# Side chains at a nanobody interface with ClpS

The target is the ATP-dependent Clp protease adaptor ClpS from Planctomycetota.

Target sequence: MSDNAQKGSQQVDTRTEVAVATAPAPEQVEPRHLPQYRVILHNDDNNTFEHVILTIIQLTTLNETDAVQRTIEAHETGCALLLVTHKERAELYVEQFQSASLTVTIEPVE

Starting nanobody, numbered sequentially along the chain: QVQLQQSGGGLVQAGGSLRLSCAASGRTFLVFSMGWFRQAPGKEREFVGGIIWYDGGTTYADSVRGRFTISRDDAKATVYLQMNSLKPEDTAVYYCATRSQLEIPRSAERYSIWGQGTQVTVSS

Backbone model:
């Protein structure tokens, strides 16, 4: 529910939606008071790039190009940021990726 | 899934040149590296060279270094093998292959997706 089904979220943030990443408006747009967490994918020499890429596409909203880029980045540098979200969702990502035999960690933005 | 379609082979005299093509189709975002192999009659498949898709890095077998060049066209999802100064011992069926990794292994069994093969014949 990127934009929590609410009509007319304003502001600041928001209207400009697609290019922006958060709302009250819920939506991924608004600066809410919920603490934000980085969801970080770690390199893995046991899984194929195909598995990693398809898992990212299945579990997140990243498109093919972005999933490929994150997979290569994790391979080259050790890790890659997948997204930022609130704690409960970030924790769910950790569990979902773990079920696919991939290593994801979270950390608070601040 | 990824499929590989080859073209460009044929008959050429020693000293001549040929350019082979290998076009990927399907889920081409899964193409990370491409290897070229060749197989002469009665022999095992032999590594010729390969390319890493995203940065263009190449490597070659010693027997073709300096004579063969691998390049790519990102818009056409196509890899080329330019073969110059051809010798009769270059006669073989040439194959392109890809896998779901960034490395370019020299062993054919490390590749899962193969083109159909293209005959190259170099006459003296």
């Amino acid at each position: 529910m990127s934009d929590n089904a609410q009509k007319g979220s304003q502001q600041v943030d928001t209207r400009t939606e697609v290019a922006v990443a958060t709302a009250p408006a819920p939506e991924q747009v608004e600066p809410r008071h919920l603490p934000q967490y980085r969801v970080i994918l770690h390199n893995d020499d046991n899984n194929t790039f195909e598995h990693v890429i398809l898992t990212i596409i299945q579990l997140t909203t990243l498109n093919e190009t972005d999933a490929v880029q994150r997979t290569i980045e994790a391979h080259e540098t050790g890790c890659a940021l997948l997204l930022v979200t609130h704690k409960e969702r970030a924790e769910l990502y950790v569990e979902q990726f773990q079920s696919a035999s991939l290593t994801v960690t979270i950390e608070p933005v601040e | 899934q990824v499929q590989l379609q080859q073209s460009g082979g044929g008959l050429v005299q020693a000293g001549g040149s040929l350019r082979l093509s290998c076009a990927a189709s399907g889920r081409t975002f899964l193409v990370f590296s491409m290897g070229w192999f060749r197989q002469a009659p009665g022999k095992e498949r032999e590594f010729v060279g390969g390319i890493i898709w995203y940065d263009g890095g190449t490597t070659y077998a010693d027997s073709v270094r300096g004579r063969f060049t691998i390049s790519r066209d990102d818009a056409k999802a196509t890899v080329y093998l330019q073969m110059n100064s051809l010798k009769p011992e270059d006669t073989a069926v040439y194959y392109c292959a890809t896998r779901s990794q960034l490395e370019i292994p020299r062993s054919a069994e490390r590749y899962s997706i193969w083109g159909q093969g293209t005959q190259v014949t170099v006459s003296s």

All structures and binding effects described here are computed predictions, not experimental measurements.

## CDR1 and CDR2 against the target helices

When introduced into the starting binder, p.Phe29Arg/p.Leu30Tyr is predicted to impair binding. In the parent sequence, binder Phe29 rests against target Ile53, Leu54, Ile57, Glu64 and Val68, a mostly hydrophobic helical patch, while binder Leu30 meets target Glu50 and Ile53. The candidate cannot be placed reliably, so its contacts are unknown. A charged arginine plausibly suits this patch poorly, though the bulkier tyrosine may also contribute.

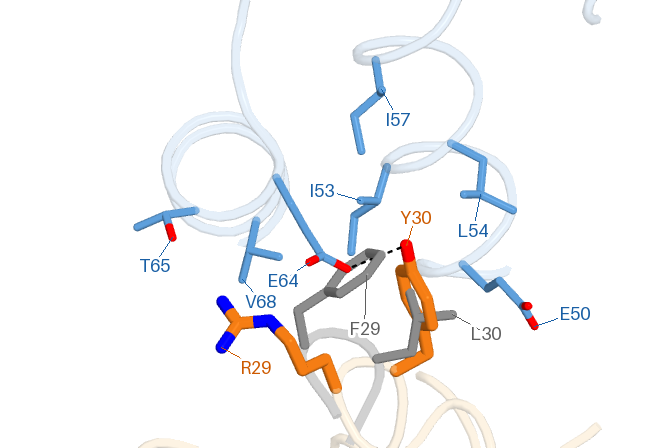
Binder p.Phe29Arg/p.Leu30Tyr, with old side chains in gray, new ones in orange and target residues, including Glu50, Ile53, Leu54 and Ile57, in blue. The close-ups each come from a single predicted structure, whose polar contacts are dashed; the text follows the consensus of the predictions, so the two can differ.

With p.Phe29Leu/p.Tyr54Ser, the modelled association with the target seems to deteriorate. Binder Tyr54, in CDR2, lies against target Ile72 and hydrogen-bonds to target Glu76. Serine may be too short to do either, and leucine at position 29 keeps hydrophobicity but gives up the broad aromatic face. No dependable structure emerges to test either explanation.

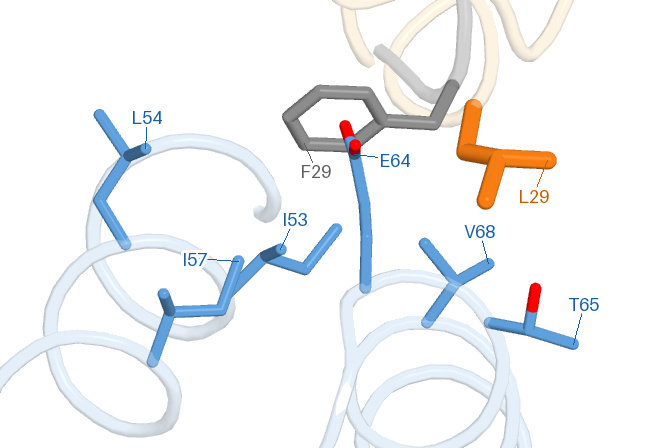
Binder p.Phe29Leu beside target Ile53, Leu54, Ile57 and Val68.

As long as p.Arg27Ile/p.Tyr54Thr is included, the binder is expected to underperform the parent sequence. Binder Arg27 only grazes target Leu54, so suspicion falls more naturally on position 54, where threonine offers a hydroxyl without tyrosine's reach. This remains an inference, since two residues change and the candidate's placement is uncertain.

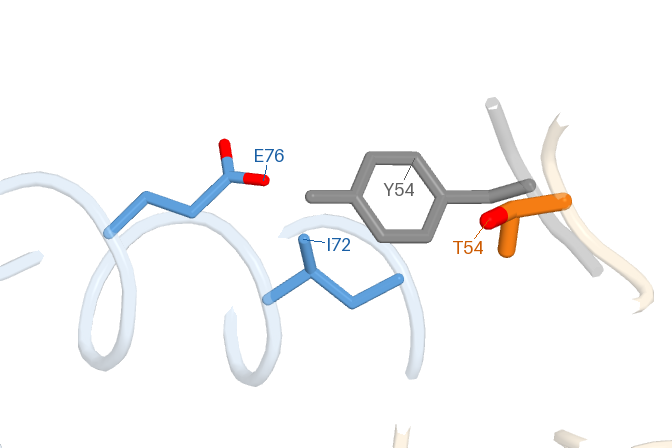
Binder p.Tyr54Thr beside target Ile72 and Glu76.

## CDR3 and CDR2 around target Phe49 and Glu76

What p.Ser100Tyr/p.Leu102Ser does is reduce predicted binding. In the parent sequence, binder Ser100 brushes target Thr48, Phe49 and Glu50, and binder Leu102 sits against target Phe49 and His75. Tyrosine could crowd the first site, while serine removes nonpolar surface from the second. The model settles on no clear arrangement, and the starting design remains the parent sequence.

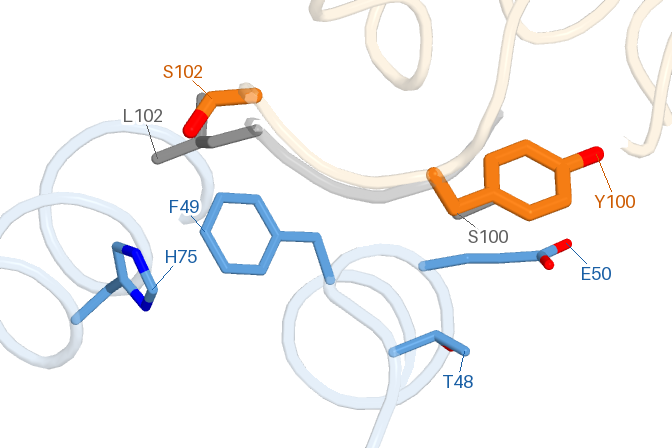
Binder p.Ser100Tyr/p.Leu102Ser beside target Thr48, Phe49, Glu50 and His75.

For p.Tyr54His/p.Leu102Pro, the computed interface is likely better than that of the parent sequence. Binder His54 keeps both the contact with target Ile72 and the hydrogen bond to target Glu76, so a smaller ring with a donor can fill both roles. Binder Pro102 retains target Phe49 but lets go of His75, and its cyclic side chain may stiffen CDR3. Elsewhere, binder Phe32 gains contact with target Glu50, and binder Ser100 with target Thr48. Neither substitution can be credited alone, and both are carried forward.

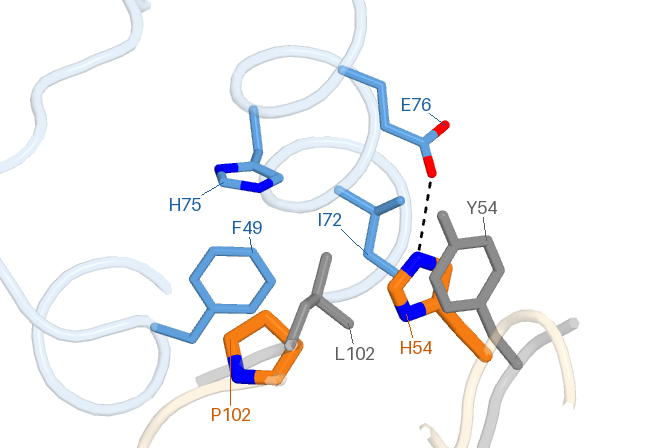
Binder p.Tyr54His/p.Leu102Pro beside target Phe49, Ile72, His75 and Glu76.

## CDR1 along target Phe49, Glu50 and Ile53

When introduced into this new parent sequence, p.Phe29Lys/p.Gln101Asp severely impairs predicted binding. Lysine puts a charge where binder Phe29 covers the hydrophobic patch, and burying that charge would mean stripping away its water. Aspartate shortens and charges binder position 101, where glutamine contacts target Thr48. Without a trustworthy structure of the candidate, both costs are conjectural.

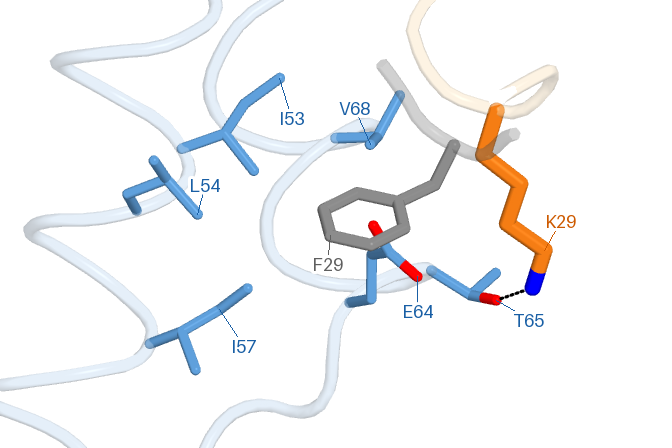
Binder p.Phe29Lys beside target Ile53, Leu54, Ile57, Glu64 and Val68.

With p.Leu30Tyr/p.Phe32Leu, the computed association seems to weaken. At this stage binder Leu30 touches target Glu50, while binder Phe32 spans target Phe49, Glu50 and Ile53. The pair adds an aromatic ring at one position and removes one at the other. The resulting geometry is too uncertain to show which change is responsible.

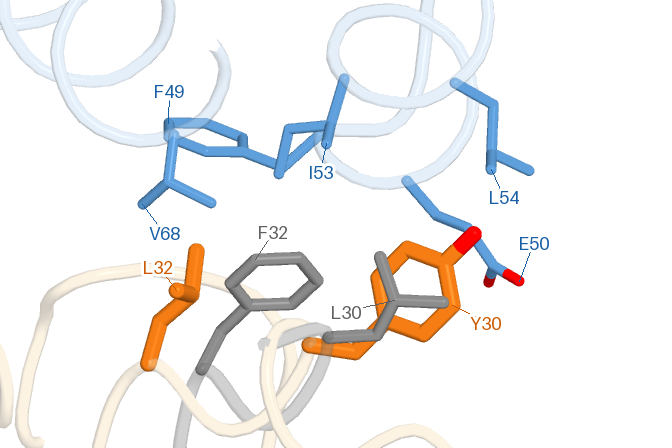
Binder p.Leu30Tyr/p.Phe32Leu beside target Phe49, Glu50, Ile53 and Leu54.

As long as it carries p.Phe29Tyr/p.Phe32His, the binder is predicted to fall far behind the parent sequence. Both substitutions keep a ring but add polar atoms where the two phenylalanines meet largely nonpolar surface, including target Ile53. The new contacts cannot be assigned with confidence, but the result suggests that aromaticity at these positions is not sufficient.

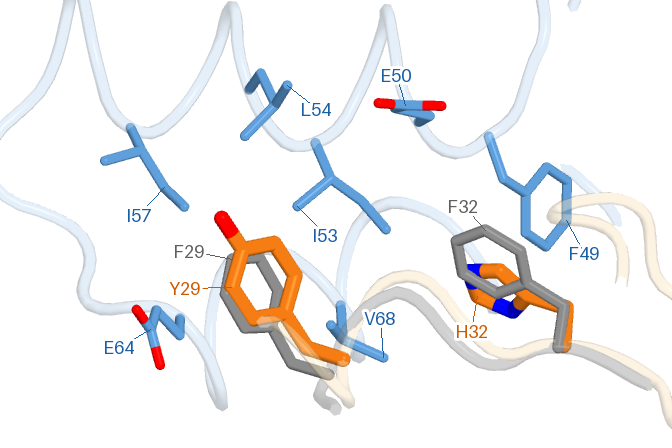
Binder p.Phe29Tyr/p.Phe32His, laid onto the earlier design's pose, beside target Phe49, Ile53, Ile57 and Val68.

What p.Phe32Leu/p.Ser107Arg does is boost predicted binding greatly. Binder Leu32 keeps target Phe49 and gives up Glu50 and Ile53. Binder Ser100 loses its contact with target Thr48 and a backbone hydrogen bond to target Phe49, and binder position 107 has no lasting contact before or after. The contacts therefore do not explain the gain.

Leu32 also appears in the weaker candidate containing Tyr30, made from the same parent sequence, so the accompanying substitution matters: Tyr30 may hurt, Arg107 may help indirectly, or both. Leu32 and Arg107 now join the parent sequence.

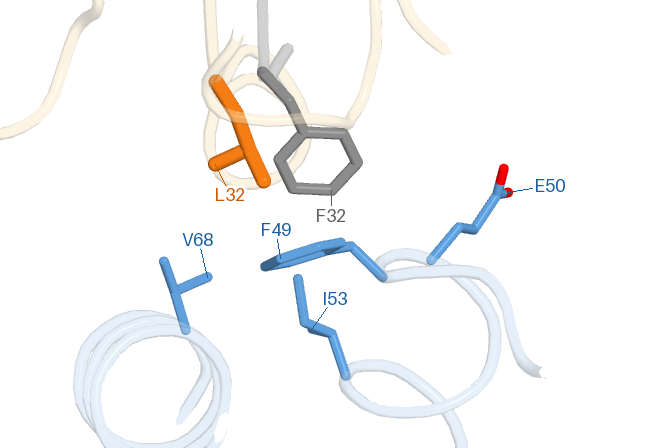
Binder p.Phe32Leu beside target Phe49, Glu50, Ile53 and Val68.

For p.Leu32Arg/p.Ser100Thr, the modelled interface is likely worse than that of the parent sequence. Binder Arg32 still lies against target Phe49, binder Thr100 makes firmer contact with target Glu50 than serine does, and binder Gln101 gains a hydrogen bond to the backbone of target Phe49. Added contacts evidently need not help. One possible reason is that holding arginine's charge beside a nonpolar surface costs more than they return.

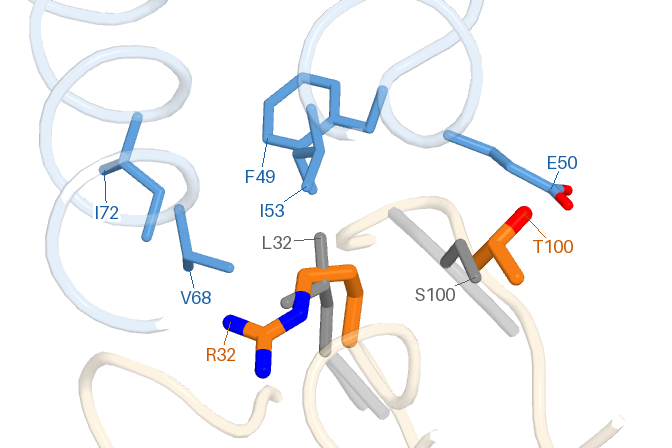
Binder p.Leu32Arg/p.Ser100Thr beside target Phe49, Glu50 and Ile53.

## The helical surface from target Ile53 to Glu76

When introduced into the binder, p.Phe29Tyr/p.His54Arg sharply impairs computed binding. Binder Tyr29 meets the same target residues as phenylalanine, while binder Arg54 keeps target Ile72 and replaces the hydrogen bond to Glu76 with a salt bridge. Nothing in these contacts accounts for the loss. A poorly solvated tyrosine hydroxyl, or the cost of immobilizing a flexible arginine, might do so.

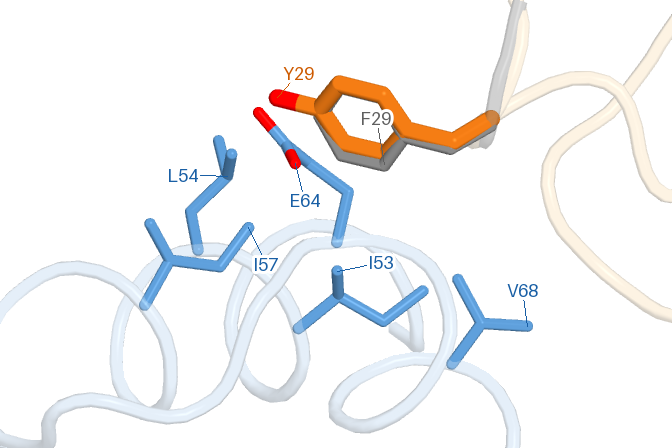
Binder p.Phe29Tyr beside target Ile53, Leu54, Ile57, Glu64 and Val68.

With p.Phe29Pro/p.Ser100Gly, the predicted association seems to deteriorate badly. Proline lacks phenylalanine's reach across the target's hydrophobic patch and may reshape CDR1. Glycine removes a binder side chain at a position that only skims target Phe49 and Glu50, but it could also loosen CDR3. No convincing bound arrangement is found.

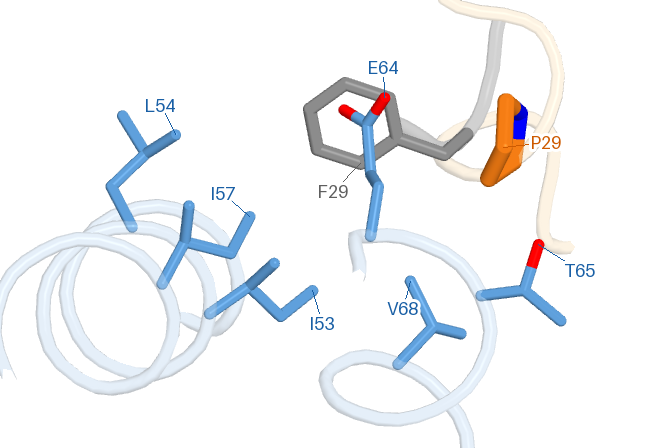
Binder p.Phe29Pro beside target Ile53, Leu54, Ile57 and Val68.

As long as p.Leu32Ile/p.His54Gly is present, the binder is expected to trail the parent sequence by a wide margin. Binder Ile32 contacts target Val68 instead of Phe49, a reminder that differently branched isomers need not pack alike. Binder Gly54, having no side chain, loses both the contact with target Ile72 and the hydrogen bond to target Glu76. Either change could contribute.

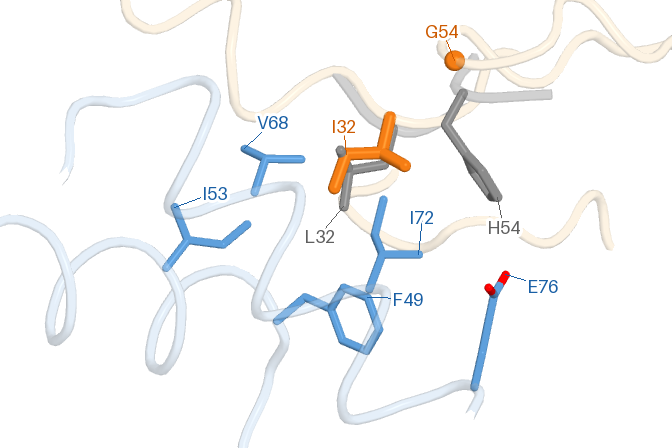
Binder p.Leu32Ile/p.His54Gly beside target Phe49, Val68, Ile72 and Glu76.

## The binder loops around target Phe49

What p.Gln101Gly/p.Pro102Leu does is leave predicted binding about as it is. Binder Gln101 now rests on target Phe49, and glycine nearly abandons that contact. Binder Leu102, however, extends beyond proline's contact with target Phe49 to reach Ile72 and His75. The changes may offset each other, or both may matter little. The parent sequence keeps Gln101 and Pro102.

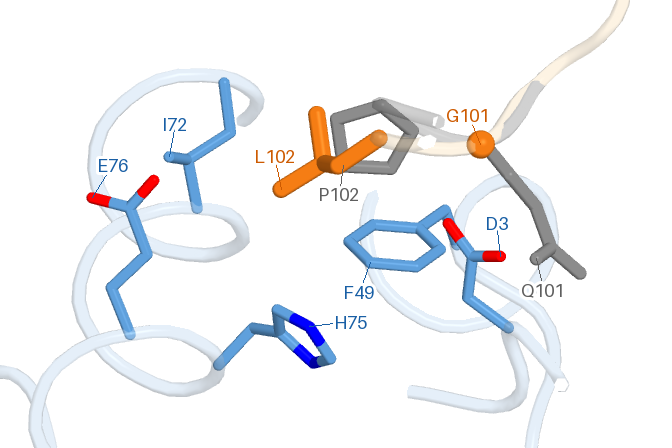
Binder p.Gln101Gly/p.Pro102Leu, with the old binder laid onto the new pose, beside target Phe49, Ile72 and His75.

For p.Phe29Tyr/p.Leu32Met, the computed interface is likely far worse than that of the parent sequence. Binder Tyr29 again preserves phenylalanine's contacts, and binder Met32 keeps target Phe49 while adding Val68 and Ile72, so lost contacts are not the explanation. Every candidate containing Tyr29 fares far worse, whatever accompanies it. This points toward a hydroxyl that the patch tolerates poorly, although no candidate tests it alone.

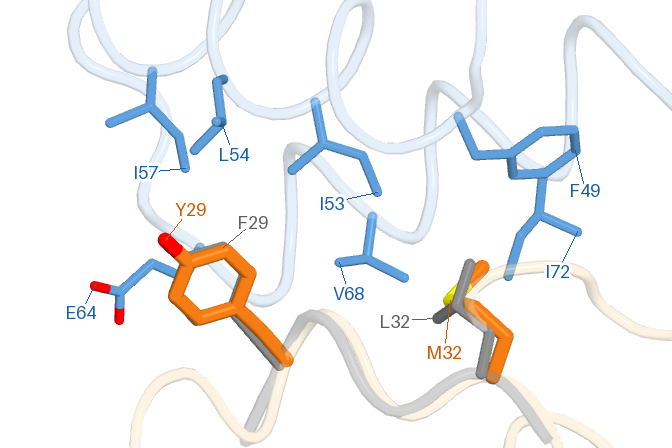
Binder p.Phe29Tyr/p.Leu32Met beside target Phe49, Ile53, Ile57, Val68 and Ile72.

When introduced into the parent sequence, p.Ser33Ala/p.Gln101Glu improves predicted binding. Binder position 33 makes no persistent target contact as either serine or alanine, and binder Glu101 rests on target Phe49 as glutamine does. Glutamate keeps the same nonpolar stem, which may preserve that packing, but the contacts leave the improvement unexplained. Both substitutions are kept.

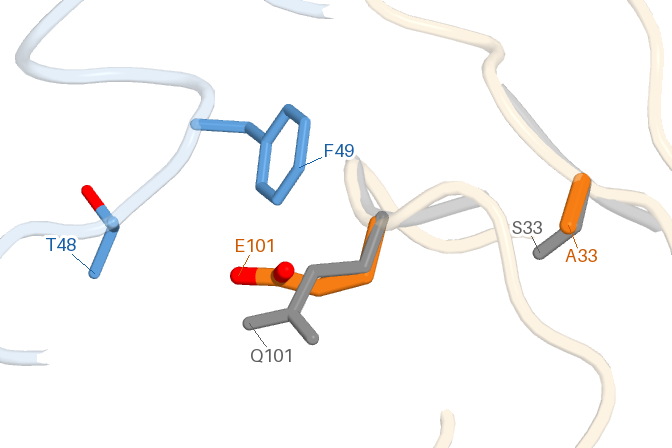
Binder p.Ser33Ala/p.Gln101Glu beside target Thr48 and Phe49.

## The interface as a whole

The best design overall carries p.Phe32Leu/p.Ser33Ala/p.Tyr54His/p.Gln101Glu/p.Leu102Pro/p.Ser107Arg. It is predicted to bind far better than the starting nanobody, and its interface is modelled with confidence.

Final sequence: QVQLQQSGGGLVQAGGSLRLSCAASGRTFLVLAMGWFRQAPGKEREFVGGIIWHDGGTTYADSVRGRFTISRDDAKATVYLQMNSLKPEDTAVYYCATRSEPEIPRRAERYSIWGQGTQVTVSS

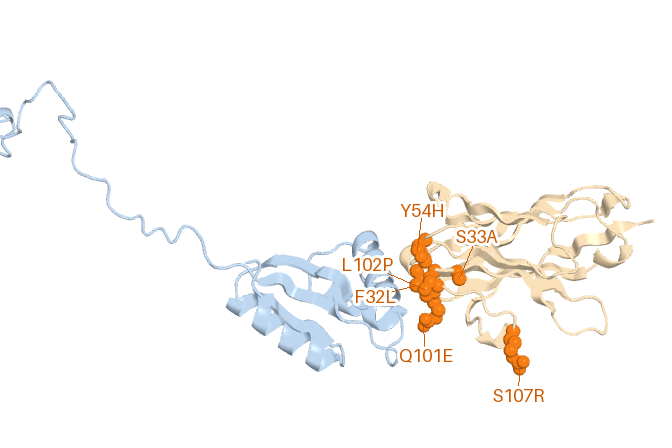
The final complex, with the target in pale blue, the binder in pale orange and side chains that differ from the start as orange spheres.

The predictions favor phenylalanine at binder position 29, covering target Ile53, Leu54, Ile57, Glu64 and Val68, with binder Leu30 alongside on target Glu50 and Ile53. At binder position 54 they favor a ring that can donate a hydrogen bond, as histidine does to target Glu76 while resting on Ile72. Target Phe49 is best served by nonpolar surface from binder Leu32, Glu101 and Pro102, with some apparent latitude at the last two positions. Binder Ala33 and Arg107 accompany gains without steady target contact, and their own contributions are unknown.

The predictions disfavor candidates with a charged residue, tyrosine, leucine or proline at binder position 29, or with tyrosine at 30. The same holds for histidine, arginine, isoleucine or methionine at 32, for serine, threonine, glycine or arginine at 54, and for tyrosine, threonine or glycine in place of Ser100. Because every substitution is tried as part of a pair, these preferences are inferences, and the most consistently supported is to keep Phe29.